User: What is the target, and where does the binder sit on it?

Target sequence: MKNNLGDPERLAHILEAIENIEMFLQNMDFAEFEISKLHLSATERQLEIIGEATASISSDTKLKFPEIEWQPIKRFRNIIAHEYFGVSTQILWGVVRKELPTLKLQIQNAIDHLNR

Starting binder: HEEEEERRERLEELREELKKLFKEIIEVSKRENFDEELRDEITDIFLKMLFFEDEVDEDDIDEEEVEELEEKLEKLRELLEEFEEKLREKKAAQ

Model: The target is a DUF86 domain-containing protein from Dyadobacter, or possibly one domain of it. Its largely helical site combines nonpolar residues such as P72, I91 and V95 with polar S88 and Q90 and charged R75 and K98. The 94-residue minibinder meets it with helix 1, helix 2 and the loop between them. All structures and outcomes here are computed, not measured.

User: Step 1 edits the binder with F22M, N33P and R39I. What happens?

Model: This is a far poorer predicted binder than the start, which stays the baseline. Originally, F22 in helix 1 touches target Y84, loop residue N33 hydrogen-bonds to target E34, and R39 in helix 2 lies against target F30 and hydrogen-bonds to Q90. The variant has no reliable pose, so its contacts are unknown.

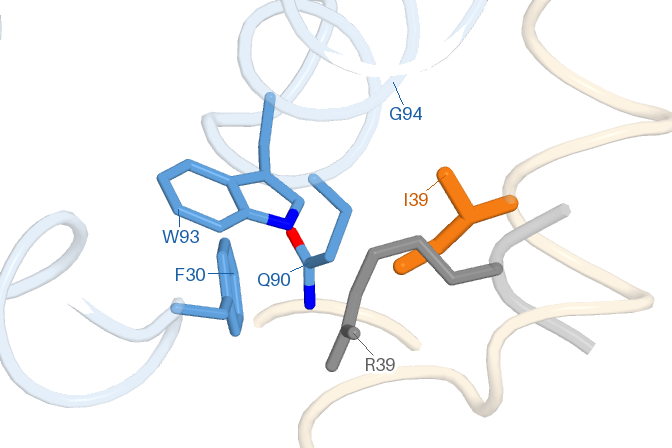
R39I near target F30, Q90 and W93, with the old side chain gray, the new one orange and target residues blue. Here and below, any dashes link polar atoms that lie close in one sampled model; the text counts only contacts that most of the models share.

User: What about D40S, L50V and D54A, all in helix 2?

Model: They make a better predicted binder, which becomes the baseline. S40 replaces a salt bridge to target K98 with a hydrogen bond. L50 only grazes target R75 and F76, whereas V50 rests on P72. A54 gives up a salt bridge to target R75, keeps Q71 and adds P72. Unedited F22, F46 and L47 gain nonpolar contacts too. Smaller side chains may let the helix settle closer, though no single edit can be credited.

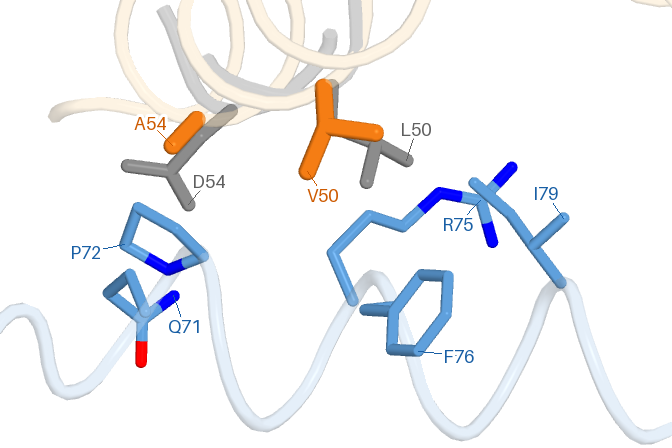
L50V and D54A beside target Q71, P72, R75 and F76.

User: How do F22L, K30V and S40I compare with that baseline?

Model: The result is a much poorer predicted binder, with no dependable placement. In the baseline, F22 touches target I79 and Y84, K30 in helix 1 hydrogen-bonds to the target's F85 backbone, and S40 bonds to target K98. Valine and isoleucine side chains cannot form those bonds, which may contribute.

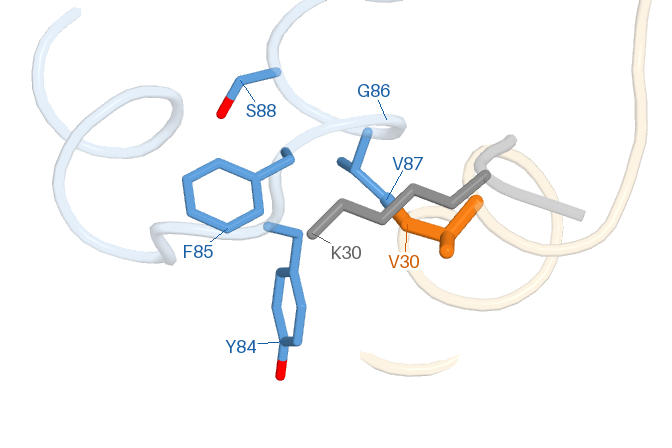
K30V beside target residues Y84 through S88.

User: And I26L, F46S and A54Y?

Model: That gives a far poorer predicted binder whose position is uncertain. Baseline I26 in helix 1 touches target Y84, while F46 in helix 2 sits among target F76, I79, I91 and V95. Serine would probably leave that hydrophobic patch unfilled, and tyrosine at 54 might crowd target Q71 and P72.

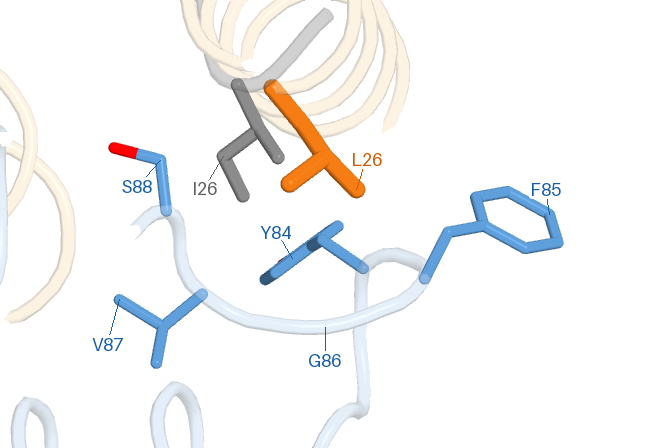
I26L laid onto the earlier design's pose, near target Y84 through S88.

User: What comes of F22L, S29A and F34D?

Model: A much poorer predicted binder. L22 keeps target I79 but loses Y84. A29 in helix 1 still touches target I91, without serine's hydrogen bond to S88 or the backbone bond to Q90. In the loop, D34 loses phenylalanine's packing and backbone bond to target Q90, and E32 lets go as well, suggesting that these contacts support one another.

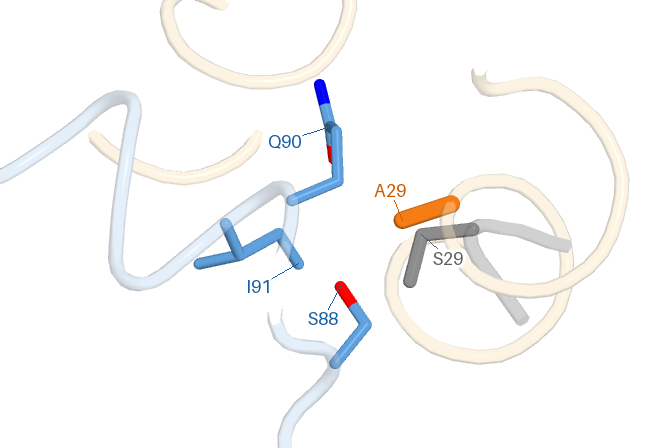
S29A with target S88, Q90 and I91.

User: Step 6 tries S29A, K30Y and E32G. How does it fare?

Model: It is a far poorer predicted binder and cannot be placed confidently. All three original residues hydrogen-bond to the target stretch from F85 to Q90. E32 does so through a backbone bond, which glycine could keep in principle, but added flexibility may unsettle the loop.

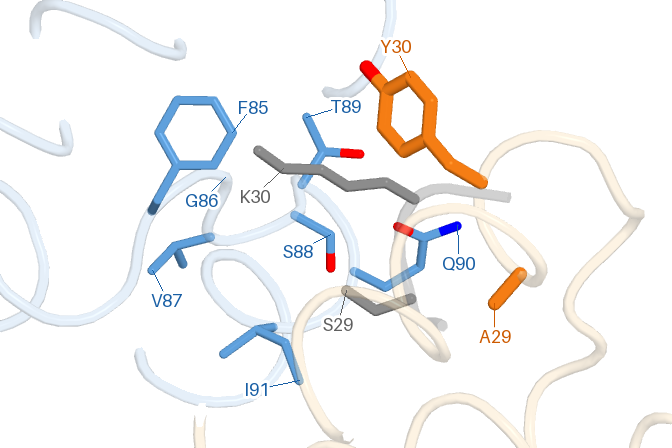
K30Y and S29A along target F85 through I91.

User: What do K30H, E32Y and F46L do?

Model: They leave a much poorer predicted binder, in a shifted pose. H30 and Y32 hold no steady contact. L46 keeps target I91 but trades F76, I79 and V95 for V87 and Q90, and binder S29 loses its bond to target S88. Perhaps the larger aromatic ring helps fix the helix in place.

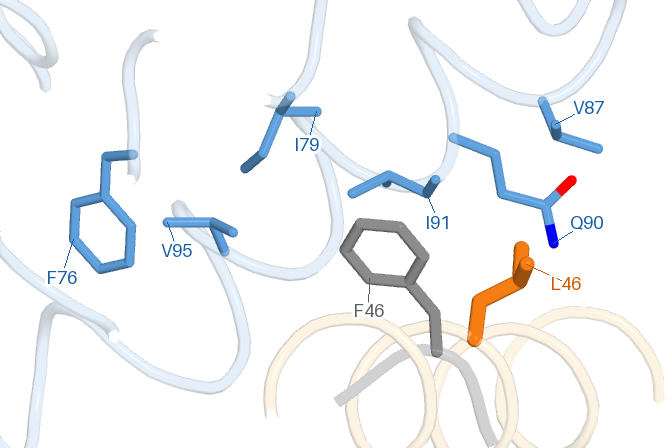
F46L among target F76, I79, V87, Q90, I91 and V95.

User: How about K19V, S29V and K30Q in helix 1?

Model: This variant is a far poorer predicted binder. V19 loses lysine's contact with target Y84, and Q30 loses target F85 and S88. V29 retains target I91 and the backbone bond to Q90, but has no hydroxyl to offer S88. Farther off, binder F46 slips away from target F76.

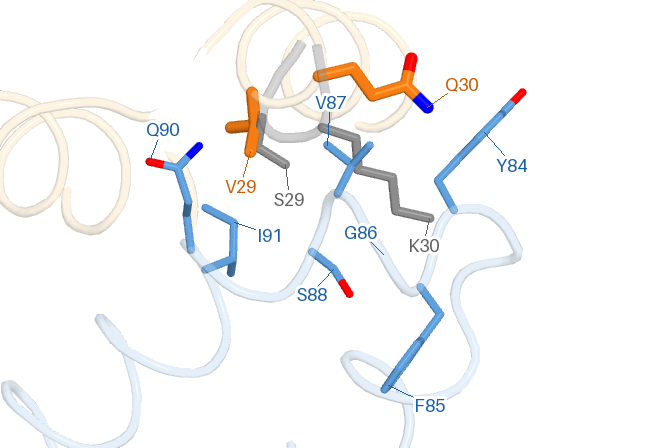
S29V and K30Q near target F85, S88, Q90 and I91.

User: And K30T, R39V and S40W?

Model: Together they yield a much poorer predicted binder, with no trustworthy pose. The baseline side chains hydrogen-bond to target F85, Q90 and K98, respectively. Shorter reach at 30 and 39, or bulk at 40, could be responsible.

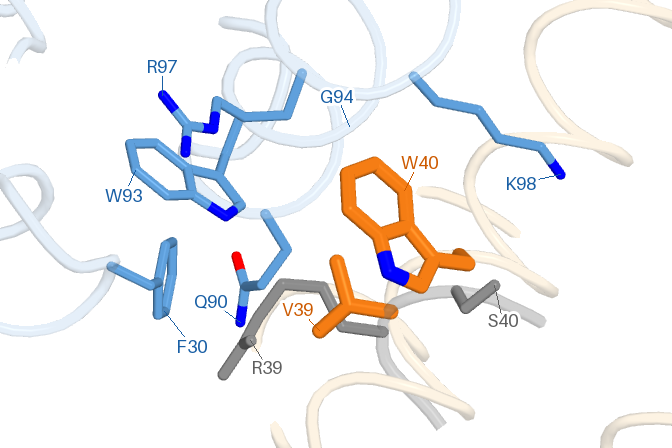
R39V and S40W near target F30, Q90, W93 and K98.

User: Step 10 brings K23M, I26W and F34D. What follows?

Model: The design is a far poorer predicted binder, and its placement is unresolved. In the baseline, helix 1 residues K23 and I26 touch target F85 and Y84, and F34 lies against target Q90. Both steps containing F34D fare badly, but neither isolates it.

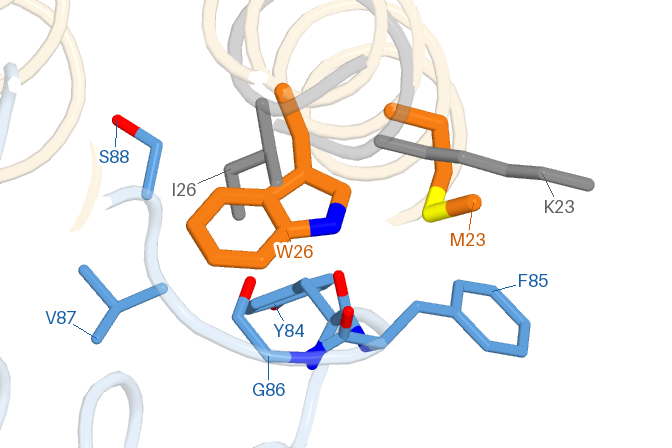
I26W and K23M laid onto the earlier design's pose, beside target Y84 through S88.

User: What about R39L, F51H and E53R in helix 2?

Model: These make a much poorer predicted binder. L39 still touches target Q90 but loses the hydrogen bond and the contact with F30. H51 keeps phenylalanine's contacts with target E69 and P72 and adds a hydrogen bond to E69. R53 stays against target R75, putting like charges together. The losses at 39 or that repulsion may outweigh the new bond.

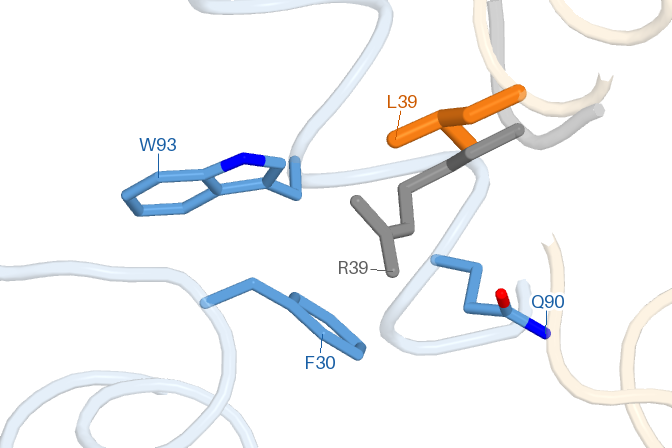
R39L with target F30, Q90 and W93.

User: How do K23L, S29H and V50M turn out?

Model: As a far poorer predicted binder, without a credible pose. Baseline K23 touches target F85, S29 fits beside target S88, Q90 and I91, and V50 meets target P72. Histidine and methionine may be too large for those last two positions.

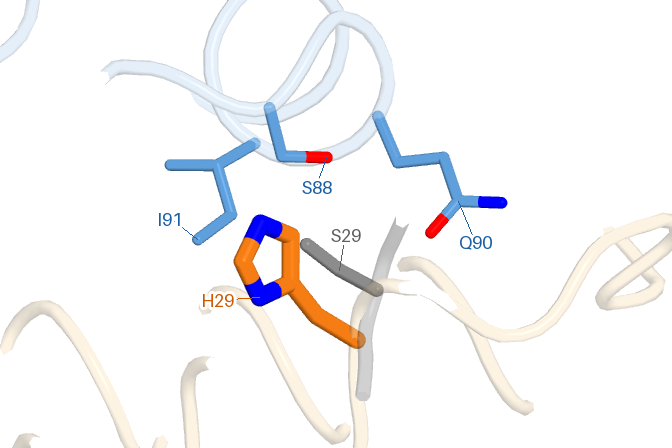
S29H beside target S88, Q90 and I91.

User: And F22V, F34M and S40E?

Model: This is a poorer predicted binder. V22 no longer reaches target I79 or Y84, and M34 touches target Q90 without the backbone bond. E40 only brushes target K98 despite their opposite charges, so the serine's hydrogen bond goes unreplaced.

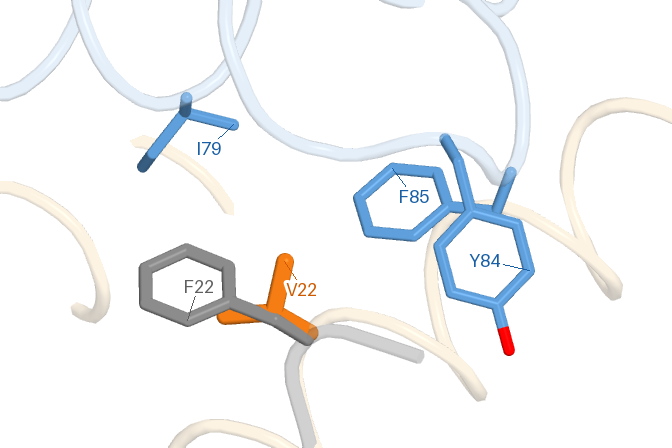
F22V near target I79, Y84 and F85.

User: Step 14 combines F34L, R39W and L47V. What is the effect?

Model: A far poorer predicted binder emerges, with no reliable fit. In the baseline, F34 and R39 both hold target Q90, while L47 in helix 2 spans target V95 and E99. Rigid tryptophan may be unable to copy arginine's bonding geometry, and the other two edits offer less packing surface.

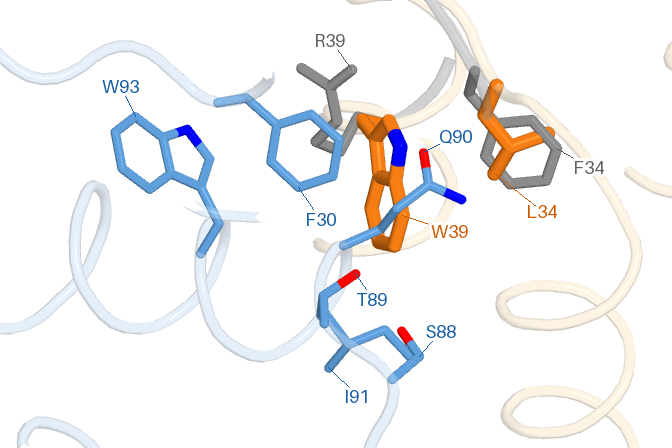
R39W and F34L laid onto the earlier design's pose, near target F30, Q90 and W93.

User: What happens with K19R, D44N and L47A?

Model: The variant is a much poorer predicted binder. R19 only skims target Y84. Neutral N44 in helix 2 loses the salt bridge to target K98, and A47 loses target V95 and hardly reaches E99. Binder S40 and T43 also release K98, so a weakened hold around that lysine is a plausible cause.

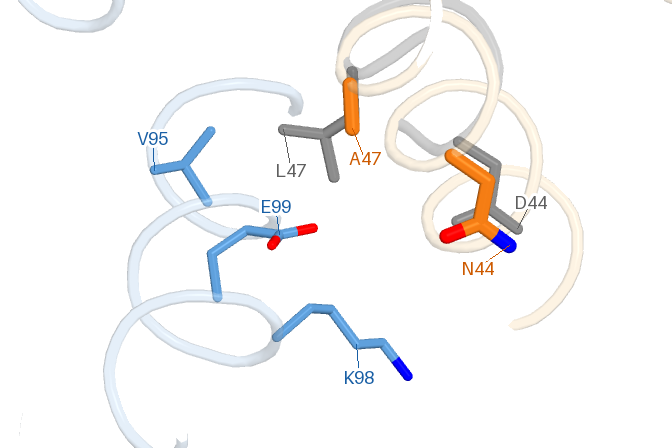
L47A and D44N with target V95, K98 and E99.

User: And I26S, N33L and T43R?

Model: They produce a far poorer predicted binder that lacks a settled pose. Baseline I26 touches target Y84, N33 bonds to target E34, and T43 in helix 2 nestles against target G94, V95 and K98. Arginine there might both crowd the surface and repel K98.

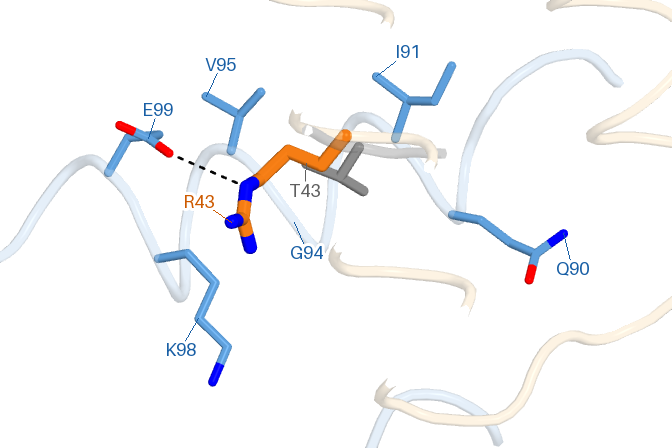
T43R near target G94, V95, K98 and E99.

User: What of K30A, N33L and R39T?

Model: That is a much poorer predicted binder. A30 loses target F85 and S88. L33 exchanges the hydrogen bond to target E34 for contact with target F30, and T39 scarcely reaches target Q90, W93 and G94. The new nonpolar contact apparently cannot make up for the lost polar ones.

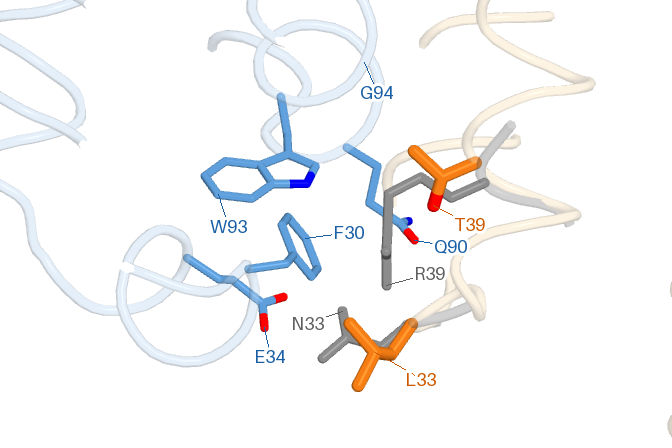
R39T and N33L near target F30, E34, Q90 and W93.

User: Step 18 has K19H, F51R and E53G. How does it do?

Model: It is a better predicted binder and becomes the baseline. R51 keeps the packing against target E69 and P72 and adds salt bridges to E69 and E99. H19 loses target Y84, and G53 barely meets target R75. Helix 1 sheds other packing on target Y84 and F85, while K30 gains a bond to the target's G86 backbone. The salt bridges are a likely benefit, though the edits are not separated.

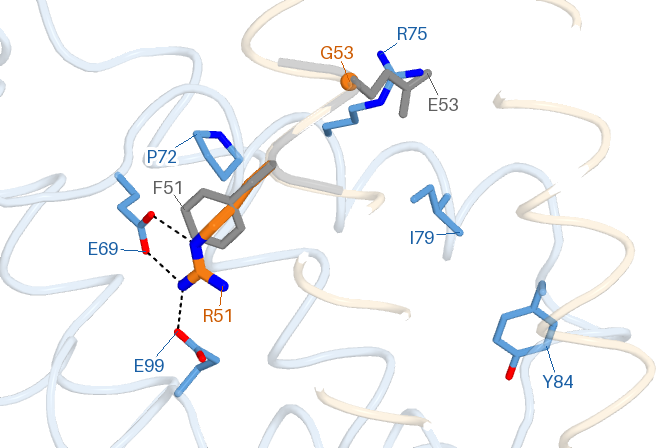
F51R and E53G near target E69, P72, R75 and E99.

User: Which design is best overall?

Model: The one carrying D40S, L50V and D54A together with K19H, F51R and E53G. It is a far better predicted binder than the start, with a confidently modelled interface.

Its sequence: HEEEEERRERLEELREELHKLFKEIIEVSKRENFDEELRSEITDIFLKMVRFGAEVDEDDIDEEEVEELEEKLEKLRELLEEFEEKLREKKAAQ

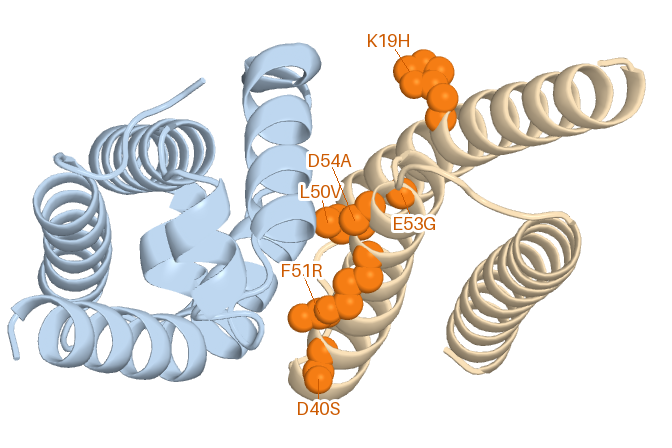
The whole final complex, with the target pale blue, the binder pale orange and side chains that differ from the start as orange spheres.

User: So what does this target want from a binder?

Model: Every step changes several residues, so preferences at single positions are inferences. The predictions favor a hydrophobic center: aromatic F46 against target F76, I79, I91 and V95, supported by F22, L47 and compact T43.

Around it, they favor hydrogen bonds from small S29 to target S88, from K30 to the target backbone, from N33 to target E34, and from R39 and the loop at E32 and F34 to target Q90. Along helix 2, they favor S40 and acidic D44 at target K98, small V50 and A54 at target P72, basic R51 between target E69 and E99, and acidic D57, never edited, at target R75.

Packing on target Y84 appears dispensable. The predictions argue against shrinking the hydrophobic anchors, adding bulk at binder positions 29, 40 or 43, and removing the polar partners of target S88, Q90 and K98.